Researcher: The target is RdfA, a rod-determining factor from Halobacteria. What is its site like?

Modeller: It spans helices and loops, with hydrophobic side chains set among acidic residues and arginines. The structures and effects on binding are all computed, and none has been tested experimentally.

Researcher: Here is the target sequence: MTETDSTDASNAPDRTKVGRLIGEYRLDGIGDELERRWTDDSGERDSLRTLADVFNERLLQQAMLDAGMDPIEGEVGNVYRLLTDEEVSRGVRTEIETRLDQEGIDVEDLRKDFVTYQAVRTFLKDVRGASYESNSGSSIERAQSSFARLVGRTTAVVEQKLTQLRSAGKLSIGTFRVRTAVTVYCEDCETQYDVSTLLEEGGCECEAERE

The starting minibinder, 67 residues long, is: SSIRFFFSIAQALIPEYRYLKRRGRKDSALRDVLENIRRLAKSMAERGIDREMAEELYRLLDEVLSE

A model of the two together, with the target as the first chain:
Amino acid sequence: MTETDSTDASNAPDRTKVGRLIGEYRLDGIGDELERRWTDDSGERDSLRTLADVFNERLLQQAMLDAGMDPIEGEVGNVYRLLTDEEVSRGVRTEIETRLDQEGIDVEDLRKDFVTYQAVRTFLKDVRGASYESNSGSSIERAQSSFARLVGRTTAVVEQKLTQLRSAGKLSIGTFRVRTAVTVYCEDCETQYDVSTLLEEGGCECEAERE
Amino acid sequence: SSIRFFFSIAQALIPEYRYLKRRGRKDSALRDVLENIRRLAKSMAERGIDREMAEELYRLLDEVLSE
């Protein structure tokens, strides 16, 4: 039943959290919007973290509409900040949650539905087939260029200092070559990655799916 | 959301805001939210949406944030 009856497979409820919630909350069109914002790199790219906030605000907006509220511009963002900003005290957050519950919004379920940036990434890659390379190409390339410059400067400074020490008789070394690499240790999967490889692959596979 | 909901939010937040202010926390997420609600109240009053309550909320927050 569920496999062959969909005429629009890209909109069918799917195996990703984001895809399921689009159907559940009736957020038609947001998949296209998320993909556009992620892949349309114009110098002010929308990060996956920004897109997660956009999606979560749309969940909240729909919950408020379903409860008979009529939120206007700015209202949803204010409430979302009260629910999620780490600077908001637990007491204040609890008070806001209580008032939303009084309006008929099941805040506990809504918060369980909020997605992380990794859930958005999984949706864009697995359901939309969006190219990480398309969005990452400009951002990743800029990051790689920045790191290459830093590594080059670091290498040059180290070579200069070692040469100075050798010339002063403080270091006994022959002809040498300095090699500099930046490595990233992911504490979640306990794996070390070369930063260039990490950027080319777009991350490690362990982090977002555990939460 | 209705202006009544945001009035109730403001009423809940003002005591905590004043407490933090007495403790020297001048720049907080709470102040930002109250300022946004004040801006919302002014917009709603100007648009005639629940004007009397929106004006009351605006005056309340304007006084609190001006302290």
């Amino acid at each position: 039943m569920t496999e062959t009856d969909s005429t629009d497979a890209s909109n069918a409820p799917d195996r990703t959290k984001v895809g399921r919630l689009i159907g559940e909350y009736r957020l038609d069109g947001i998949g296209d919007e998320l993909e556009r914002r992620w892949t349309d790199d114009s110098g002010e790219r929308d990060s996956l973290r920004t897109l997660a906030d956009v999606f979560n605000e749309r969940l909240l907006q729909q919950a408020m509409l379903d409860a008979g509220m009529d939120p206007i511009e700015g209202e949803v963002g204010n409430v979302y900040r009260l629910l999620t900003d780490e600077e908001v005290s637990r007491g204040v957050r609890t008070e806001i949650e209580t008032r939303l519950d009084q309006e008929g919004i099941d805040v506990e379920d809504l918060r369980k539905d909020f997605v992380t940036y990794q859930a958005v990434r999984t949706f864009l890659k697995d359901v939309r087939g969006a190219s990480y390379e398309s969005n990452s190409g400009s951002s990743i390339e800029r990051a790689q260029s920045s790191f290459a410059r830093l590594v080059g400067r670091t290498t040059a400074v180290v070579e200069q200092k070692l040469t100075q020490l050798r010339s002063a008789g403080k270091l006994s070394i022959g002809t040498f070559r300095v090699r500099t690499a930046v490595t990233v240790y992911c504490e979640d999967c306990e794996t070390q990655y070369d930063v260039s490889t990490l950027l080319e692959e777009g991350g490690c596979e362990c982090e977002a799916e555990r939460e | 959301s209705s202006i009544r909901f945001f009035f109730s939010i403001a009423q809940a937040l003002i005591p905590e805001y004043r407490y933090l202010k007495r403790r020297g926390r001048k720049d907080s997420a709470l102040r930002d939210v109250l300022e946004n609600i004040r801006r919302l109240a002014k917009s709603m009053a100007e648009r005639g949406i629940d004007r009397e309550m929106a004006e009351e909320l605006y005056r309340l927050l304007d006084e609190v944030l001006s302290e």

What does N36G do?

Modeller: It is predicted to be tolerated, with little change. Asn36, on the binder's second helix, hydrogen-bonds to target Asn78 and rests against it, while glycine hardly reaches it. That contact seems dispensable. The start remains the working design.

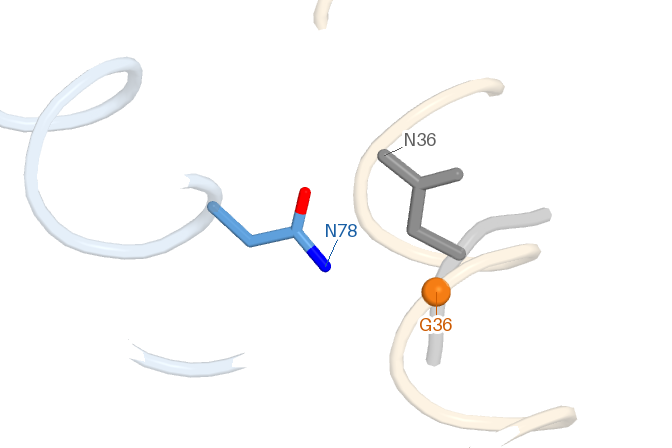
N36G beside target Asn78, with the old side chain gray, the new one orange and target residues blue. The close-ups each come from a single predicted structure, whose polar contacts are dashed; only those that persist from model to model count as bonds in the text.

Researcher: What about S2N+A29V?

Modeller: The modelled interaction gets much stronger. Binder Ser2 has no stable contact, whereas Asn2 hydrogen-bonds to the backbone of target Asp70. On the second helix, Val29 settles against target Arg81, Asp85, Glu87 and Val88, which alanine only grazes. Either mutation could account for the gain, and both enter the working design.

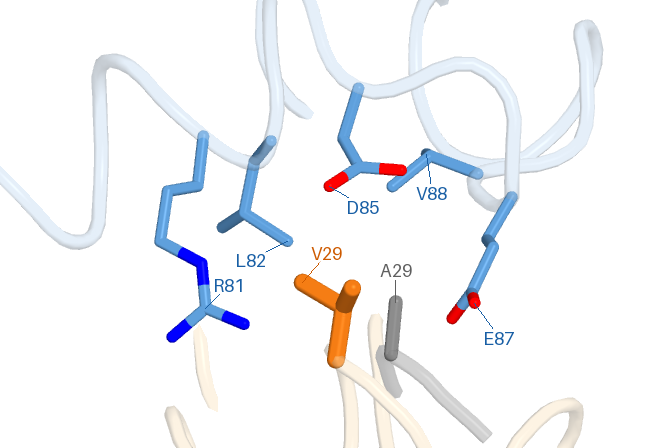
A29V among target Arg81, Leu82, Asp85, Glu87 and Val88.

Researcher: And F6K, on the first helix?

Modeller: It is predicted to destabilize the complex. Phenylalanine lies against target Glu75 and Val79. Lysine meets Ile72 and forms a salt bridge with Glu75, but leaves Val79. The charge pair may not repay the cost of partly burying a long, charged side chain.

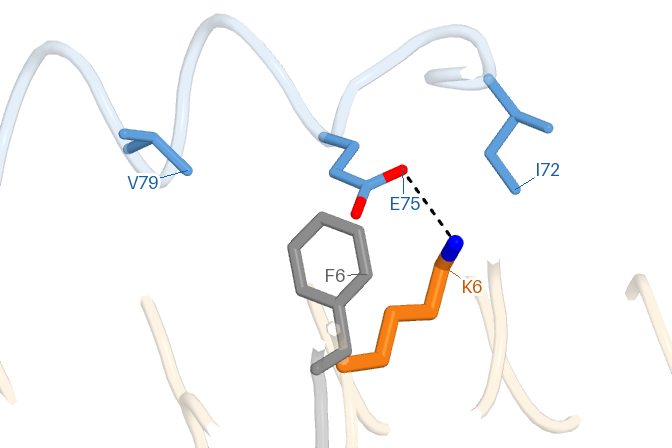
F6K near target Ile72, Glu75 and Val79.

Researcher: How does V33F fare?

Modeller: It is expected to reduce affinity. Binder Val33 already touches target Asn78 and Leu82. The ring adds Val79, but binder Leu13 loses Leu82, suggesting that the extra bulk disturbs neighbouring packing.

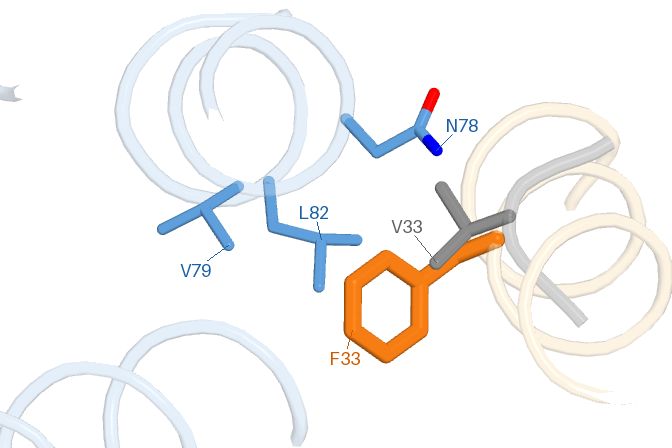
V33F beside target Asn78, Val79 and Leu82.

Researcher: What happens with D32M?

Modeller: The modelled interaction gets weaker. Methionine still touches target Arg81 but cannot replace aspartate's salt bridge, and binder Val29 loses its contact with that arginine. A negative charge appears useful here.

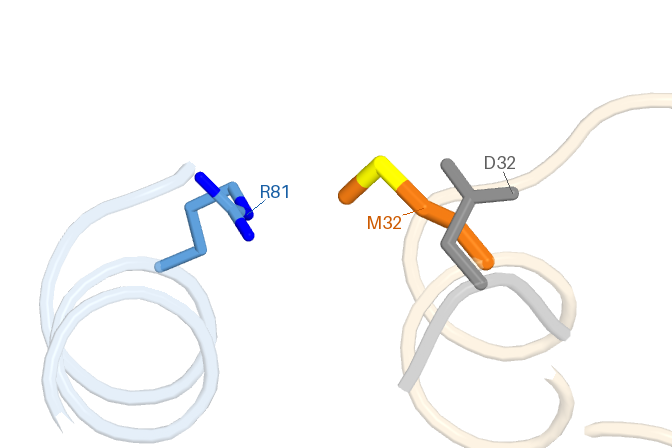
D32M next to target Arg81.

Researcher: And L13A?

Modeller: This mutation is predicted to be damaging. Leu13, on the binder's first helix, rests on target Leu82, while alanine makes no lasting contact. Losing that hydrophobic pairing probably outweighs a new hydrogen bond between binder Glu16 and target Ser89.

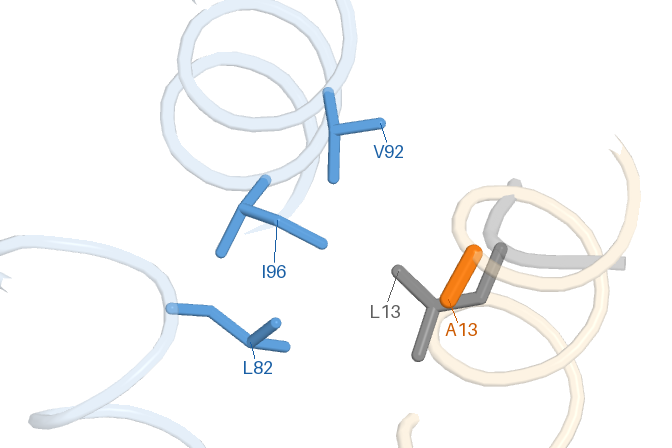
L13A with target Leu82, Val92 and Ile96.

Researcher: What does L40K do on the second helix?

Modeller: It is predicted to destabilize the complex severely. Lysine lies against target Glu75, as leucine does, without forming a salt bridge. Binder Phe6 also loses target Val79, and binder Val29 loses Glu87. An unpaired charge at the interface may be the problem.

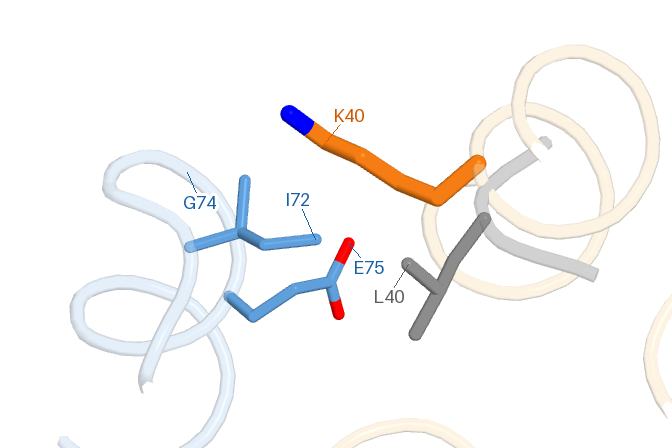
L40K near target Ile72, Gly74 and Glu75.

Researcher: And the opposite charge, L40E?

Modeller: Affinity is expected to fall. Glutamate touches target Ile72 but puts its negative charge close to leucine's former partner, Glu75, so repulsion is likely.

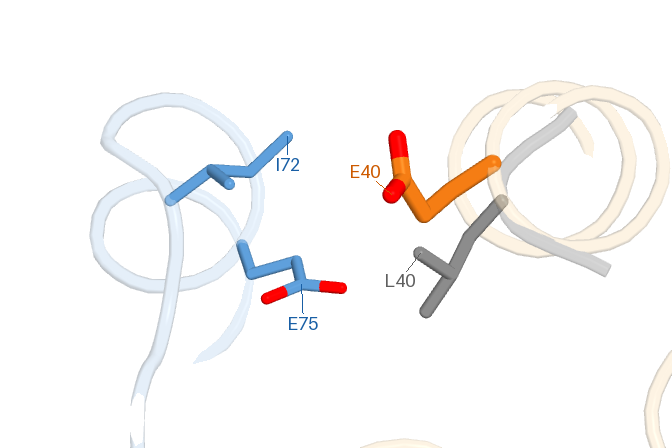
L40E beside target Ile72 and Glu75.

Researcher: What about F6A?

Modeller: It is predicted to be advantageous, and joins the working design. Alanine gives up the ring's packing against target Glu75 and Val79, only brushing Ile72 and Glu75, so its own contacts do not explain the gain. Removing bulk may let the binder settle differently: its Arg4 and Lys26 gain salt bridges to target Glu103 and Glu87, respectively, although its Asn2 loses the bond to Asp70.

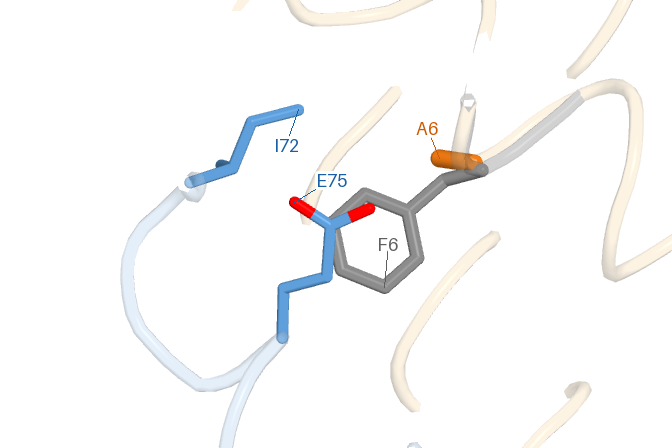
F6A near target Ile72 and Glu75, with the old binder laid onto the new pose.

Researcher: How does the F5L+K26G mutant compare?

Modeller: Its modelled interaction is weaker. Binder Phe5 spans target Met69, Arg99, Leu100 and Glu103, while leucine keeps only Met69 and picks up Glu75. In the binder's loop, Gly26 cannot form the salt bridge to target Glu87. Either loss could be responsible.

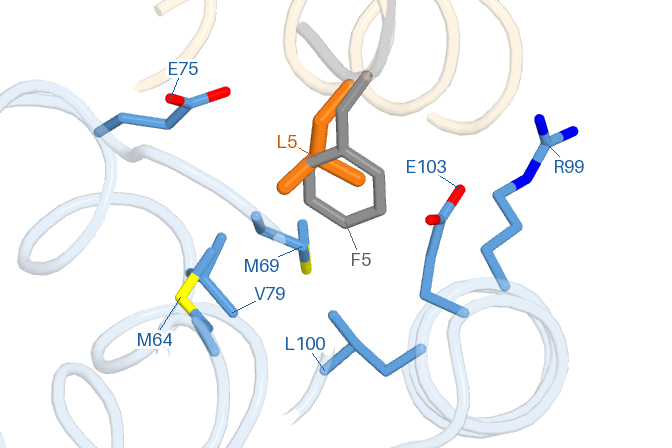
F5L among target Met69, Glu75, Arg99, Leu100 and Glu103.

Researcher: And F5V alone?

Modeller: It is expected to reduce affinity. Valine likewise touches target Met69 and Glu75 and loses Arg99, Leu100 and Glu103. With binder Lys26 unchanged, this suggests that the aromatic ring's reach matters in itself.

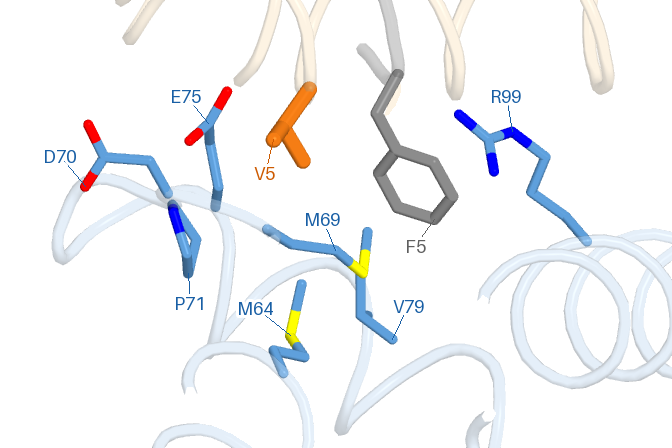
F5V with target Met69, Glu75, Val79 and Arg99.

Researcher: What happens with L40A?

Modeller: It is predicted to stabilize the complex and is carried forward. Alanine keeps the contact that leucine now makes with target Ile72. Binder Ala6 also closes onto Ile72, and the backbones of binder Asn2 and target Asp70 form a hydrogen bond. A smaller side chain plausibly lets this target loop come closer.

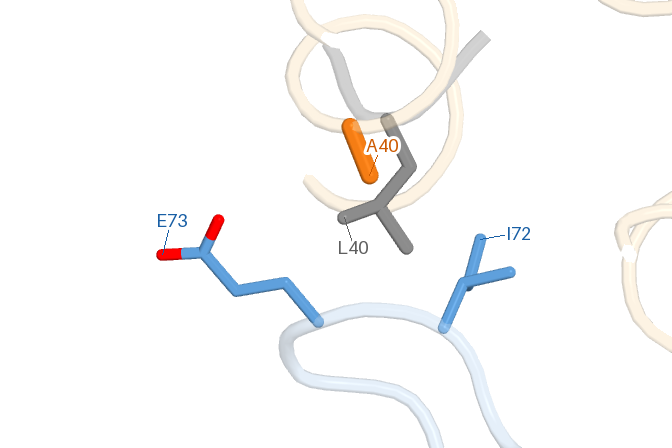
L40A beside target Ile72 and Glu73.

Researcher: And S1N+A6L?

Modeller: The pair is predicted to be damaging. Binder Asn1 lacks serine's backbone hydrogen bond to target Asp70. Leu6 leans on target Glu75 but loses alanine's backbone bond to it and its contact with Ile72. Binder Ala40 and Met44 also lose Ile72. This mutant alone cannot apportion the blame.

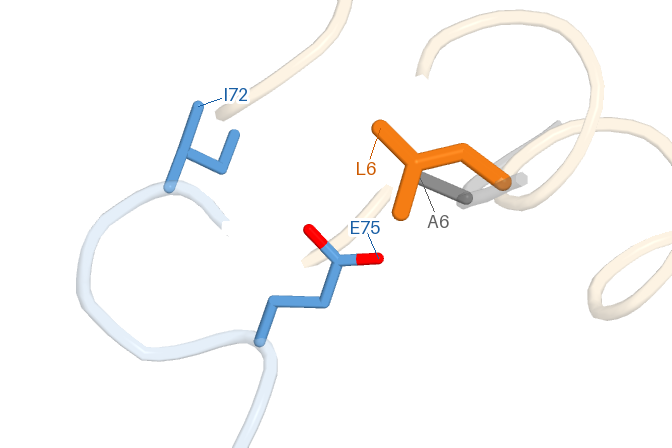
A6L, from S1N+A6L, near target Ile72 and Glu75.

Researcher: What about V33I+A40S?

Modeller: The modelled interaction stays about the same, so the working design is unchanged. Isoleucine keeps valine's contacts with target Asn78 and Leu82. Serine trades alanine's packing against target Ile72 for a hydrogen bond to the Glu73 backbone. Neither adds much bulk, which may explain the tolerance.

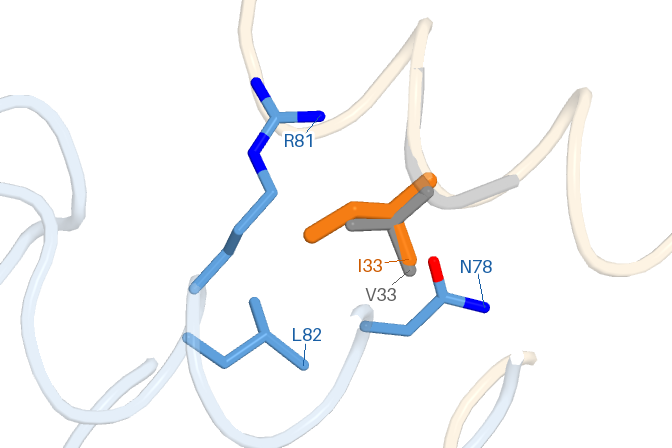
V33I with target Asn78, Arg81 and Leu82.

Researcher: What does A6L do by itself?

Modeller: It is predicted to destabilize the complex. Leucine again loses target Ile72 and the backbone bond to Glu75, and binder Ser1 and Asn2 both lose their bonds to Asp70. Bulk at this position seems enough to disturb the fit against the loop.

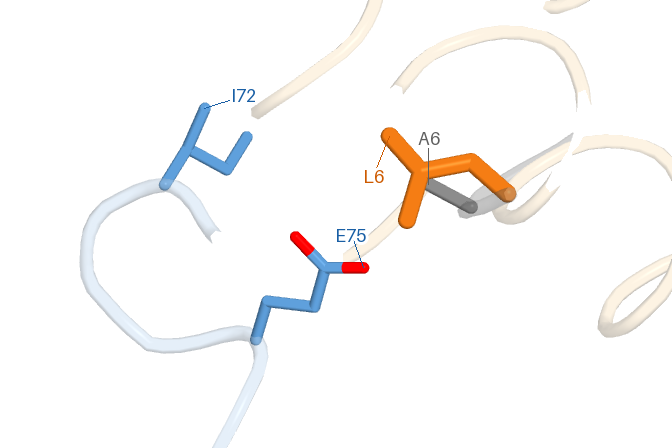
A6L alone beside target Ile72 and Glu75.

Researcher: And S1V+A6H?

Modeller: A large drop in affinity is expected. Binder Val1 keeps the backbone bond to target Asp70 and adds Ile72. His6 touches target Ile72 and Glu75 but lacks alanine's backbone bond, while binder Asn2 loses its bond to Asp70 and Ala40 leaves Ile72. Crowding by histidine would fit the other mutants, though its effect is not isolated.

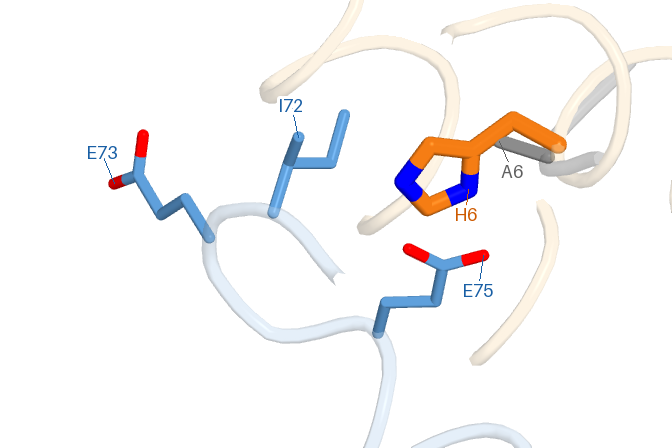
A6H near target Ile72, Glu73 and Glu75.

Researcher: How does A12F+E16R fare?

Modeller: It is predicted to be tolerated without clear gain, and is not kept. Binder Ala12 touches target Arg99, and phenylalanine adds Val92, Glu95 and Ile96. However, Arg16 loses glutamate's hydrogen bond to target Ser89 and most of its contact with Val92, and binder Leu13 loses Leu82. Gains and losses may cancel.

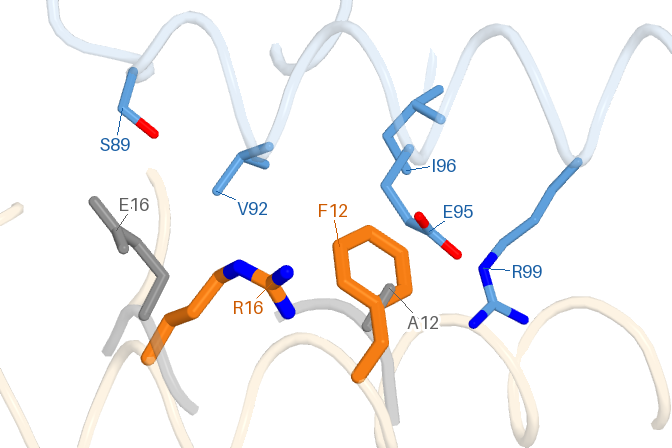
A12F+E16R among target Ser89, Val92, Glu95, Ile96 and Arg99.

Researcher: Which design comes out best overall?

Modeller: The one carrying S2N+F6A+A29V+L40A. Its modelled interaction is much stronger than the start's, and its interface is predicted with confidence.

Its sequence is: SNIRFAFSIAQALIPEYRYLKRRGRKDSVLRDVLENIRRAAKSMAERGIDREMAEELYRLLDEVLSE

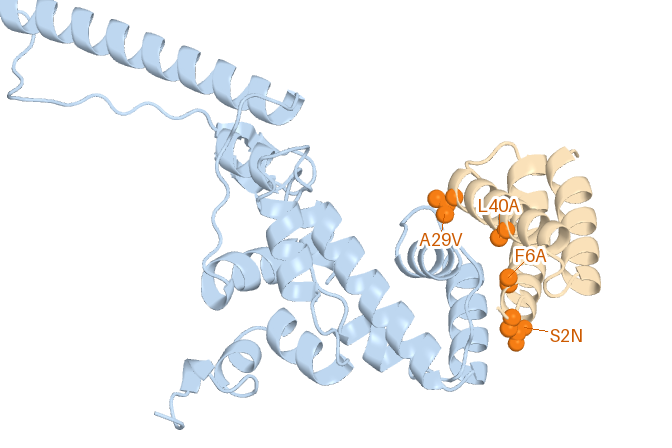
The final complex, with the target pale blue, the binder pale orange and side chains that differ from the start as orange spheres.

Researcher: What does this target want from a binder?

Modeller: The predictions favor an aromatic Phe5 against target Met69, Arg99, Leu100 and Glu103, a hydrophobic Leu13 and a medium-sized Val33 against target Leu82, and an acidic Asp32 paired with target Arg81. Binder Asn2 and Val29 are favored as a pair, one at target Asp70 and the other against Arg81 and the following loop.

They also favor small side chains at binder positions 6 and 40, where alanines meet target Ile72. They argue against bulk at 6, either charge at 40, phenylalanine at 33, shrinking Phe5 or Leu13, and removing the charge of Asp32.